Researcher: The target is a MerR-family DNA-binding transcriptional regulator from Gemmatimonadota: MKRPQREFYSIGEVCELFDVKPHVLRYWETQFPALSPPKNRSGNRVYRARDLELIALIRHLVHDERYTLEGARKRIDELRQEGAASQEAARALERSFVRSLRAELEEILTLLE

The starting binder is a nanobody, numbered sequentially along its chain: EVQLVESGGGVVQPGGSLRLSCAASGFTISGSSLYWYRQAAGIERELIASIFDDGYTSYVDSVKGRFTISRDNSENTMYLQMNSLRAEDTGLYYCASYKEVGGSAFDYKEYWGQGTLVTVSS

In silico complex, binder last:
């Protein structure tokens, strides 16, 4: 499965994909040390596909399963120990892409009204 | 060989101050994010402060305004200035760093110090 297909994403693109505000994403970076996006030549954060998978998993745990951030950290550690973290993250990212695509299609339908 | 060594812990009265140091060897801290955790007796370690490679800092609410994290890349050392200490701040303080070792966000290695004890008591 090829999601995402781009090498790097901007903070704006990530926030739109996951429906989170930039300050929330910055806070997650402080709470999840594995979430460490590199910076481009201008000093702005850019997000890799691996970063999107982790963000998607965090979002899923917090929004869909109602974990606190501390609880989400612990759950991710459990998934890592079980060898399941990458699969769960990929599933969470796929759900986020589908959600984003659905939202775009609904917007187009509204414009056709 | 990567090592992190904490120092500066001790016994202090409520309202007092301590400055913790985390000396790194086996890697340079420039370009790395660094973290302080603490562990009170009977509970799990908690992340309390972070400093990114660009100097951006973050704190949990319980220490915000009282603790200041800083780094000195030329000395390869991170610090935690702790002011207005309370009994609830008693615990082992650990510094930590993370290193990516693979292509997945879940392929990383954690480096931890041995901890330095801070005791806040009358």
């Amino acid at each position: 499965m090829k999601r995402p297909q781009r090498e790097f994403y901007s903070i704006g693109e990530v926030c739109e994909l996951f429906d989170v505000k930039p300050h929330v994403l910055r806070y997650w970076e402080t709470q999840f040390p594995a979430l460490s996006p590199p910076k481009n030549r201008s000093g702005n954060r850019v997000y890799r596909a691996r970063d999107l998978e982790l963000i998607a998993l965090i979002r899923h745990l917090v929004h869909d399963e109602r974990y606190t951030l501390e609880g989400a950290r612990k759950r991710i550690d459990e998934l890592r120990q079980e060898g399941a973290a990458s699969q769960e993250a990929a599933r969470a990212l796929e759900r986020s892409f589908v959600r984003s695509l659905r939202a775009e299609l609904e917007e187009i339908l509204t414009l056709l009204e | 060989e990567v090592q992190l060594v904490e120092s500066g812990g001790g016994v202090v009265q409520p309202g007092g101050s301590l400055r913790l140091s985390c000396a790194a060897s086996g890697f340079t801290i420039s370009g790395s994010s660094l973290y302080w955790y603490r562990q009170a007796a009977g509970i799990e370690r908690e992340l309390i402060a972070s400093i990114f490679d660009d100097g951006y800092t973050s704190y949990v609410d319980s220490v915000k305004g009282r603790f200041t994290i800083s780094r000195d890349n030329s000395e390869n050392t991170m610090y935690l200035q702790m002011n207005s200490l309370r009994a609830e701040d008693t615990g082992l303080y650990y510094c930590a760093s993370y290193k990516e070792v693979g292509g997945s966000a879940f392929d990383y290695k954690e480096y931890w110090g041995q901890g330095t004890l801070v005791t806040v008591s009358s």

Where do they meet?

Modeller: On a mostly helical surface. The binder's CDR2 loop lies against target R26, E29, T30 and K39. Its CDR3 loop pairs acidic side chains with target R48, R50 and R80, and sets F106 in a largely hydrophobic patch around target L54, L57 and I76. All structures and binding effects here are computed predictions, not measurements.

Researcher: What does G102→E do? That glycine's backbone hydrogen-bonds to target R50.

Modeller: The design comes out behind in the prediction, with no reliable binding pose. An acid near arginine looks attractive, but the loop may need glycine's flexibility.

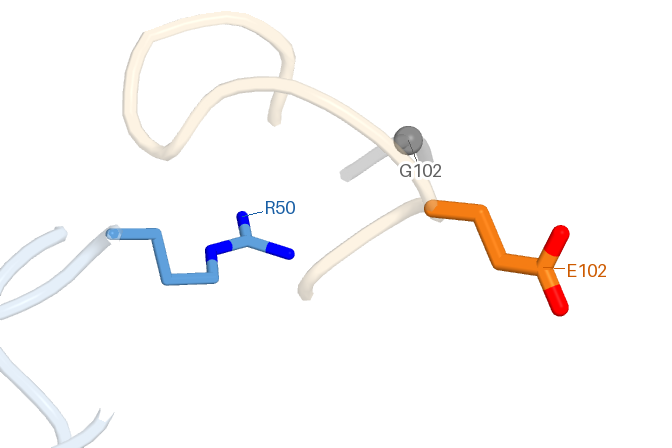
G102→E beside target R50, with the old residue in gray, the new one in orange and the target in blue. Throughout, dashed lines are the polar contacts of just the one model drawn; the description keeps to bonds found in a majority of the models.

Researcher: And D54→W + S58→Q? Binder D54 forms a salt bridge with target K39, and S58 touches and hydrogen-bonds to target T30.

Modeller: This falls behind the parent sequence and cannot be placed with confidence. Lost charge pairing or added bulk could be responsible.

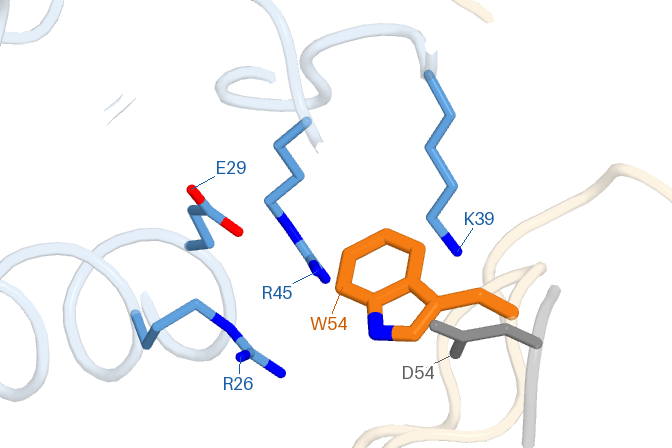
D54→W laid onto the parent's pose, near target R26, E29, K39 and R45.

Researcher: What about D53→L + Y108→H? Binder D53 also pairs with target K39, while Y108 rests against target A34 and R80, hydrogen-bonding to the arginine.

Modeller: It comes out behind, and its pose is uncertain. Leucine cannot form a salt bridge and histidine offers a smaller ring, so either mutation might contribute.

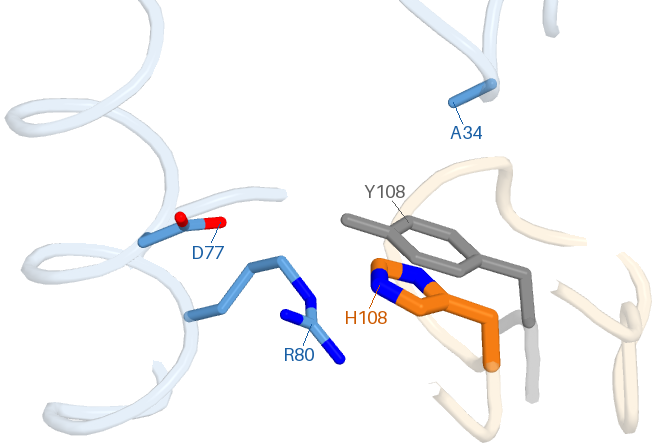
Y108→H with target A34, D77 and R80.

Researcher: How does Y35→L + F106→W fare? Y35, in CDR1, touches target P33. Binder F106 sits among target L54, L57, I76, R80, A85, S86 and A89.

Modeller: The prediction puts it behind, without a dependable pose. Tryptophan may be too large for the patch, though its effect cannot be separated from that of Y35→L.

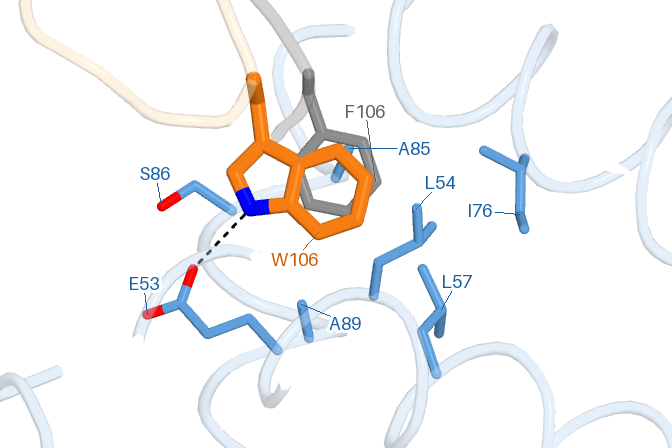
F106→W among target E53, L54, L57, I76, A85, S86 and A89.

Researcher: Take F106→Y + Y108→N, where both original rings touch target R80.

Modeller: That lands far behind. No trustworthy pose emerges, but both mutations add polarity where the parent seems to rely on nonpolar packing.

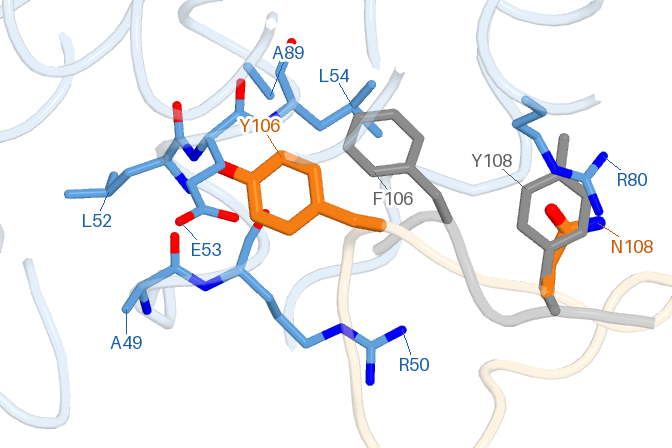
F106→Y + Y108→N laid onto the parent's pose, with target A49, R50, L52, E53, L54, R80 and A89.

Researcher: And G102→N + E110→T? The glycine's backbone bonds to target R50, and E110, also in CDR3, pairs with target R80 while lying near the like-charged target D77.

Modeller: It comes out far behind, with its placement unresolved. Losing the salt bridge, glycine's flexibility or both may outweigh any relief from repulsion.

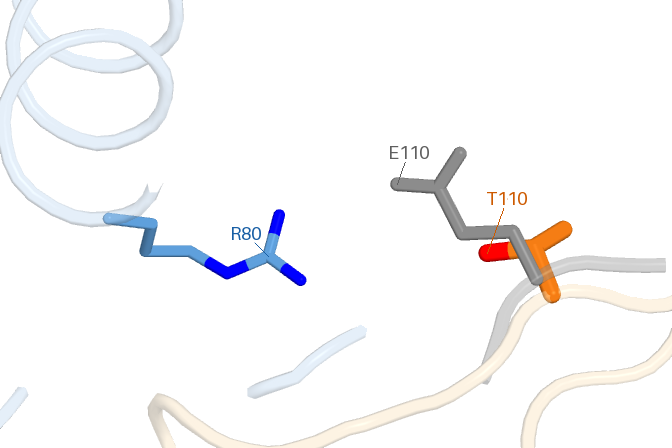
E110→T beside target R80.

Researcher: What does F106→Y do alone in the hydrophobic patch?

Modeller: It trails the parent by a wide margin, so one added hydroxyl is enough for a large predicted loss. The pose is unreliable, but burying a polar group among nonpolar side chains is a plausible cost.

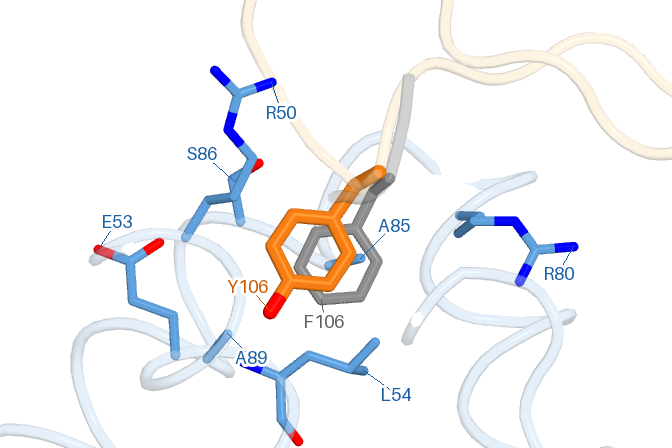
F106→Y with target R50, E53, L54, R80, A85, S86 and A89.

Researcher: What about G103→Y? This CDR3 glycine only grazes target R50.

Modeller: The design is about level with the parent, which is retained. Tyrosine also makes only glancing contact, so its ring appears to add little.

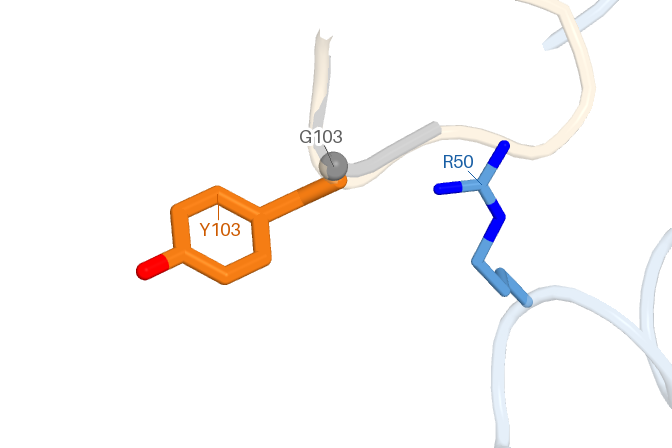
G103→Y beside target R50.

Researcher: And S58→G, removing the CDR2 side chain that hydrogen-bonds to target T30?

Modeller: It comes out ahead in the prediction and becomes the parent sequence. The glycine just brushes target T30 and Q31, and binder framework residue E46 now lies near the like-charged target E70. These contacts do not explain the gain.

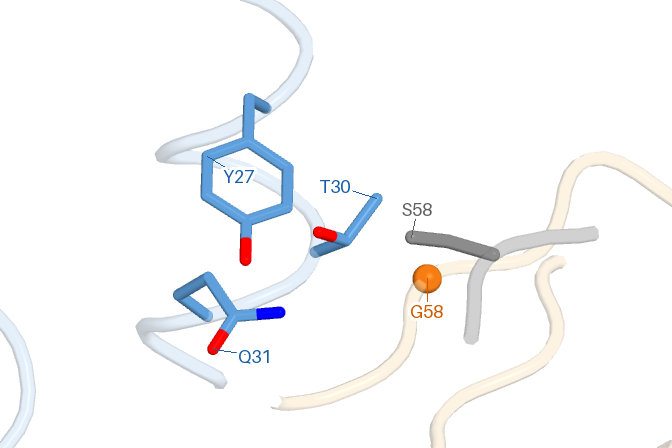
S58→G with target Y27, T30 and Q31.

Researcher: On that parent, what does Y59→F + E100→D do? The backbone of Y59, in CDR2, hydrogen-bonds to target Y27. E100, in CDR3, forms salt bridges with target R48 and R50.

Modeller: The design drops far behind. Phenylalanine keeps the backbone bond, but aspartate pairs only with target R50, and binder A105 loses its packing against that arginine. The shorter acid probably cannot reach target R48, although Y59→F may share the blame.

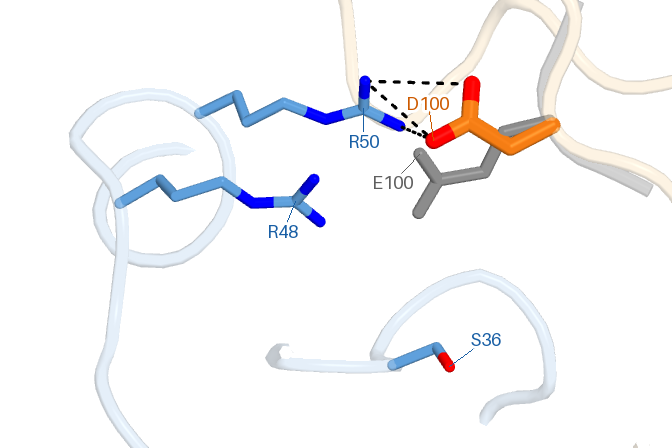
E100→D with target S36, R48 and R50.

Researcher: How about A105→S? That CDR3 alanine nestles against target R50 and L54.

Modeller: It roughly ties, and the parent stays. Serine keeps the contact with target L54 and hydrogen-bonds to the backbone of target R50, perhaps just repaying the cost of taking its hydroxyl out of water.

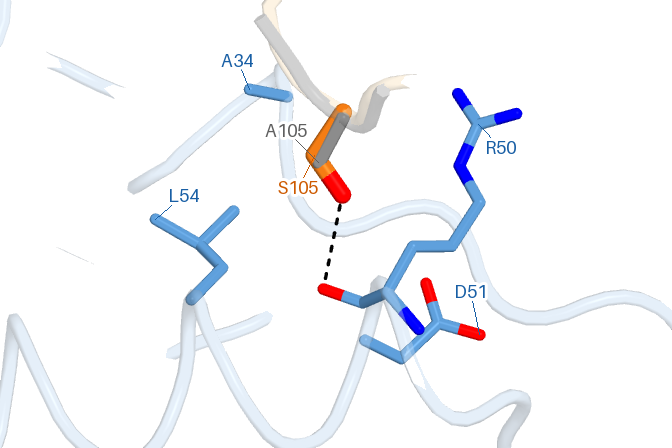
A105→S with target A34, R50, D51 and L54.

Researcher: And Y108→F? The tyrosine lies against target A34 and R80, with a hydrogen bond to the latter.

Modeller: The prediction is essentially unchanged, so tyrosine remains. Phenylalanine preserves the packing without the bond, suggesting that the ring matters more than the hydroxyl.

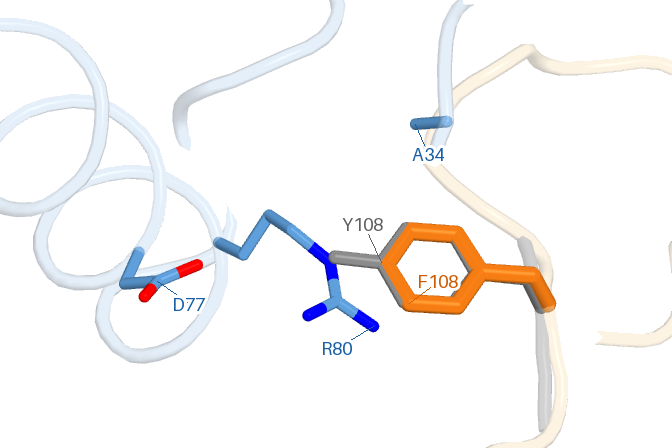
Y108→F with target A34, D77 and R80.

Researcher: What about F52→L + Y56→Q in CDR2? In this parent, F52 touches target E29, T30 and R45, and Y56 touches target T30.

Modeller: This comes out far ahead and becomes the parent sequence. Leucine still rests on target E29 and T30. Glutamine keeps the T30 contact and adds hydrogen bonds to target R45 and the backbone of target R26. A flexible amide may suit this polar surface better than a ring, but the credit belongs to the pair.

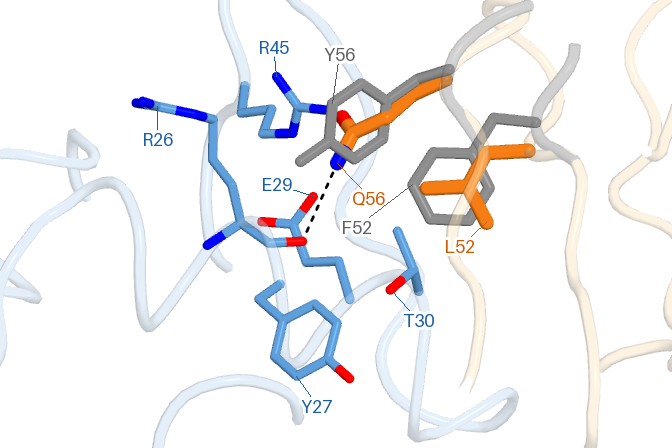
F52→L + Y56→Q with target R26, Y27, E29, T30 and R45.

Researcher: And D54→E + F106→S? Binder D54 now pairs with target K39 and R45, while F106 fills the hydrophobic patch and bonds through its backbone to target R80.

Modeller: The prediction places it far behind. Glutamate keeps the salt bridges, but serine retains only packing against target R80, and binder A105 no longer rests on target R50. Emptying the patch is the likelier cause, though neither mutation is isolated.

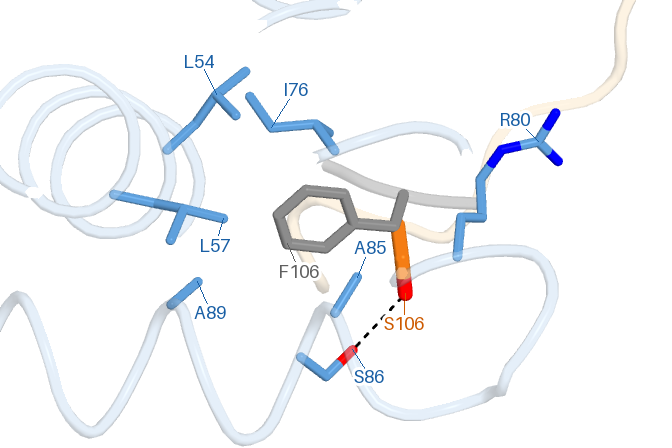
F106→S among target L54, L57, I76, R80, A85, S86 and A89.

Researcher: What does Y98→M do? This CDR3 tyrosine leans on target P33.

Modeller: It comes out about even and is not carried forward. Methionine covers the same proline, so a ring seems unnecessary here. Binder Y59 loses its backbone bond to target Y27 without an evident net cost.

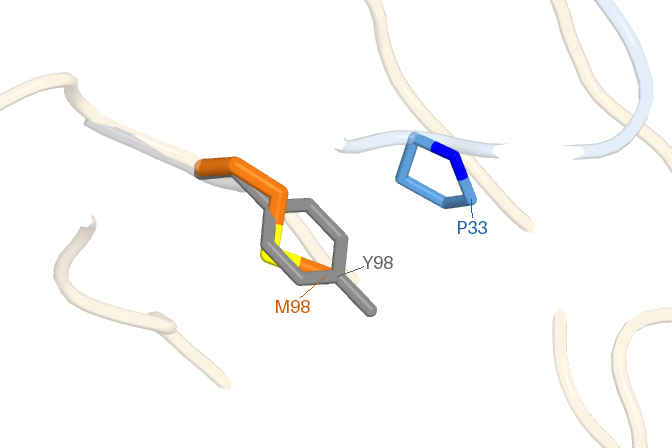
Y98→M beside target P33.

Researcher: And G103→Q, at the glycine that skims target R50?

Modeller: It is neither ahead nor behind, so glycine stays. Like tyrosine, glutamine hardly engages the arginine, which suggests a position on the fringe of the interface.

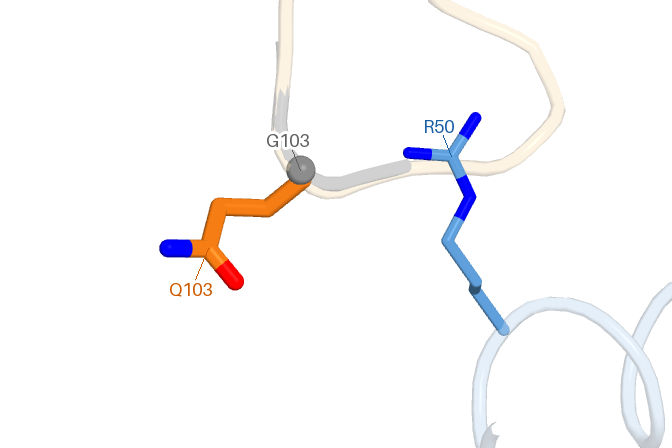
G103→Q beside target R50.

Researcher: Which design is best overall?

Modeller: The one carrying F52→L + Y56→Q + S58→G, which has a confidently modelled interface and comes out far ahead of the start in the prediction: EVQLVESGGGVVQPGGSLRLSCAASGFTISGSSLYWYRQAAGIERELIASILDDGQTGYVDSVKGRFTISRDNSENTMYLQMNSLRAEDTGLYYCASYKEVGGSAFDYKEYWGQGTLVTVSS

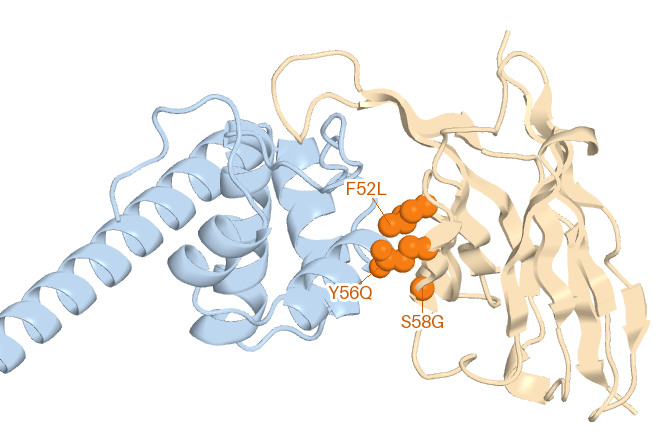
The whole final complex, with the target in pale blue, the binder in pale orange and the side chains that differ from the start as orange spheres.

Researcher: So what does this target want from a binder?

Modeller: In CDR3, the predictions favor phenylalanine at 106 for the hydrophobic patch, and tyrosine or phenylalanine at 108 against target A34 and R80. They also appear to favor glycine at 102 and glutamates at 100 and 110, reaching target R48, R50 and R80, though the evidence for those acids comes from paired mutations.

In CDR2, they favor leucine at 52 together with glutamine at 56, plus glycine at 58, with acids kept at 53 and 54 near target K39. Binder positions 98, 103 and 105 tolerate the replacements tried without benefiting.

They argue most directly against tyrosine at 106 and glutamate at 102. Paired mutations also caution against resizing 106, shortening the acid at 100 or putting a smaller polar residue at 108. Keeping the nonpolar packing and the reach of the charged side chains seems to matter more than preserving every hydrogen bond.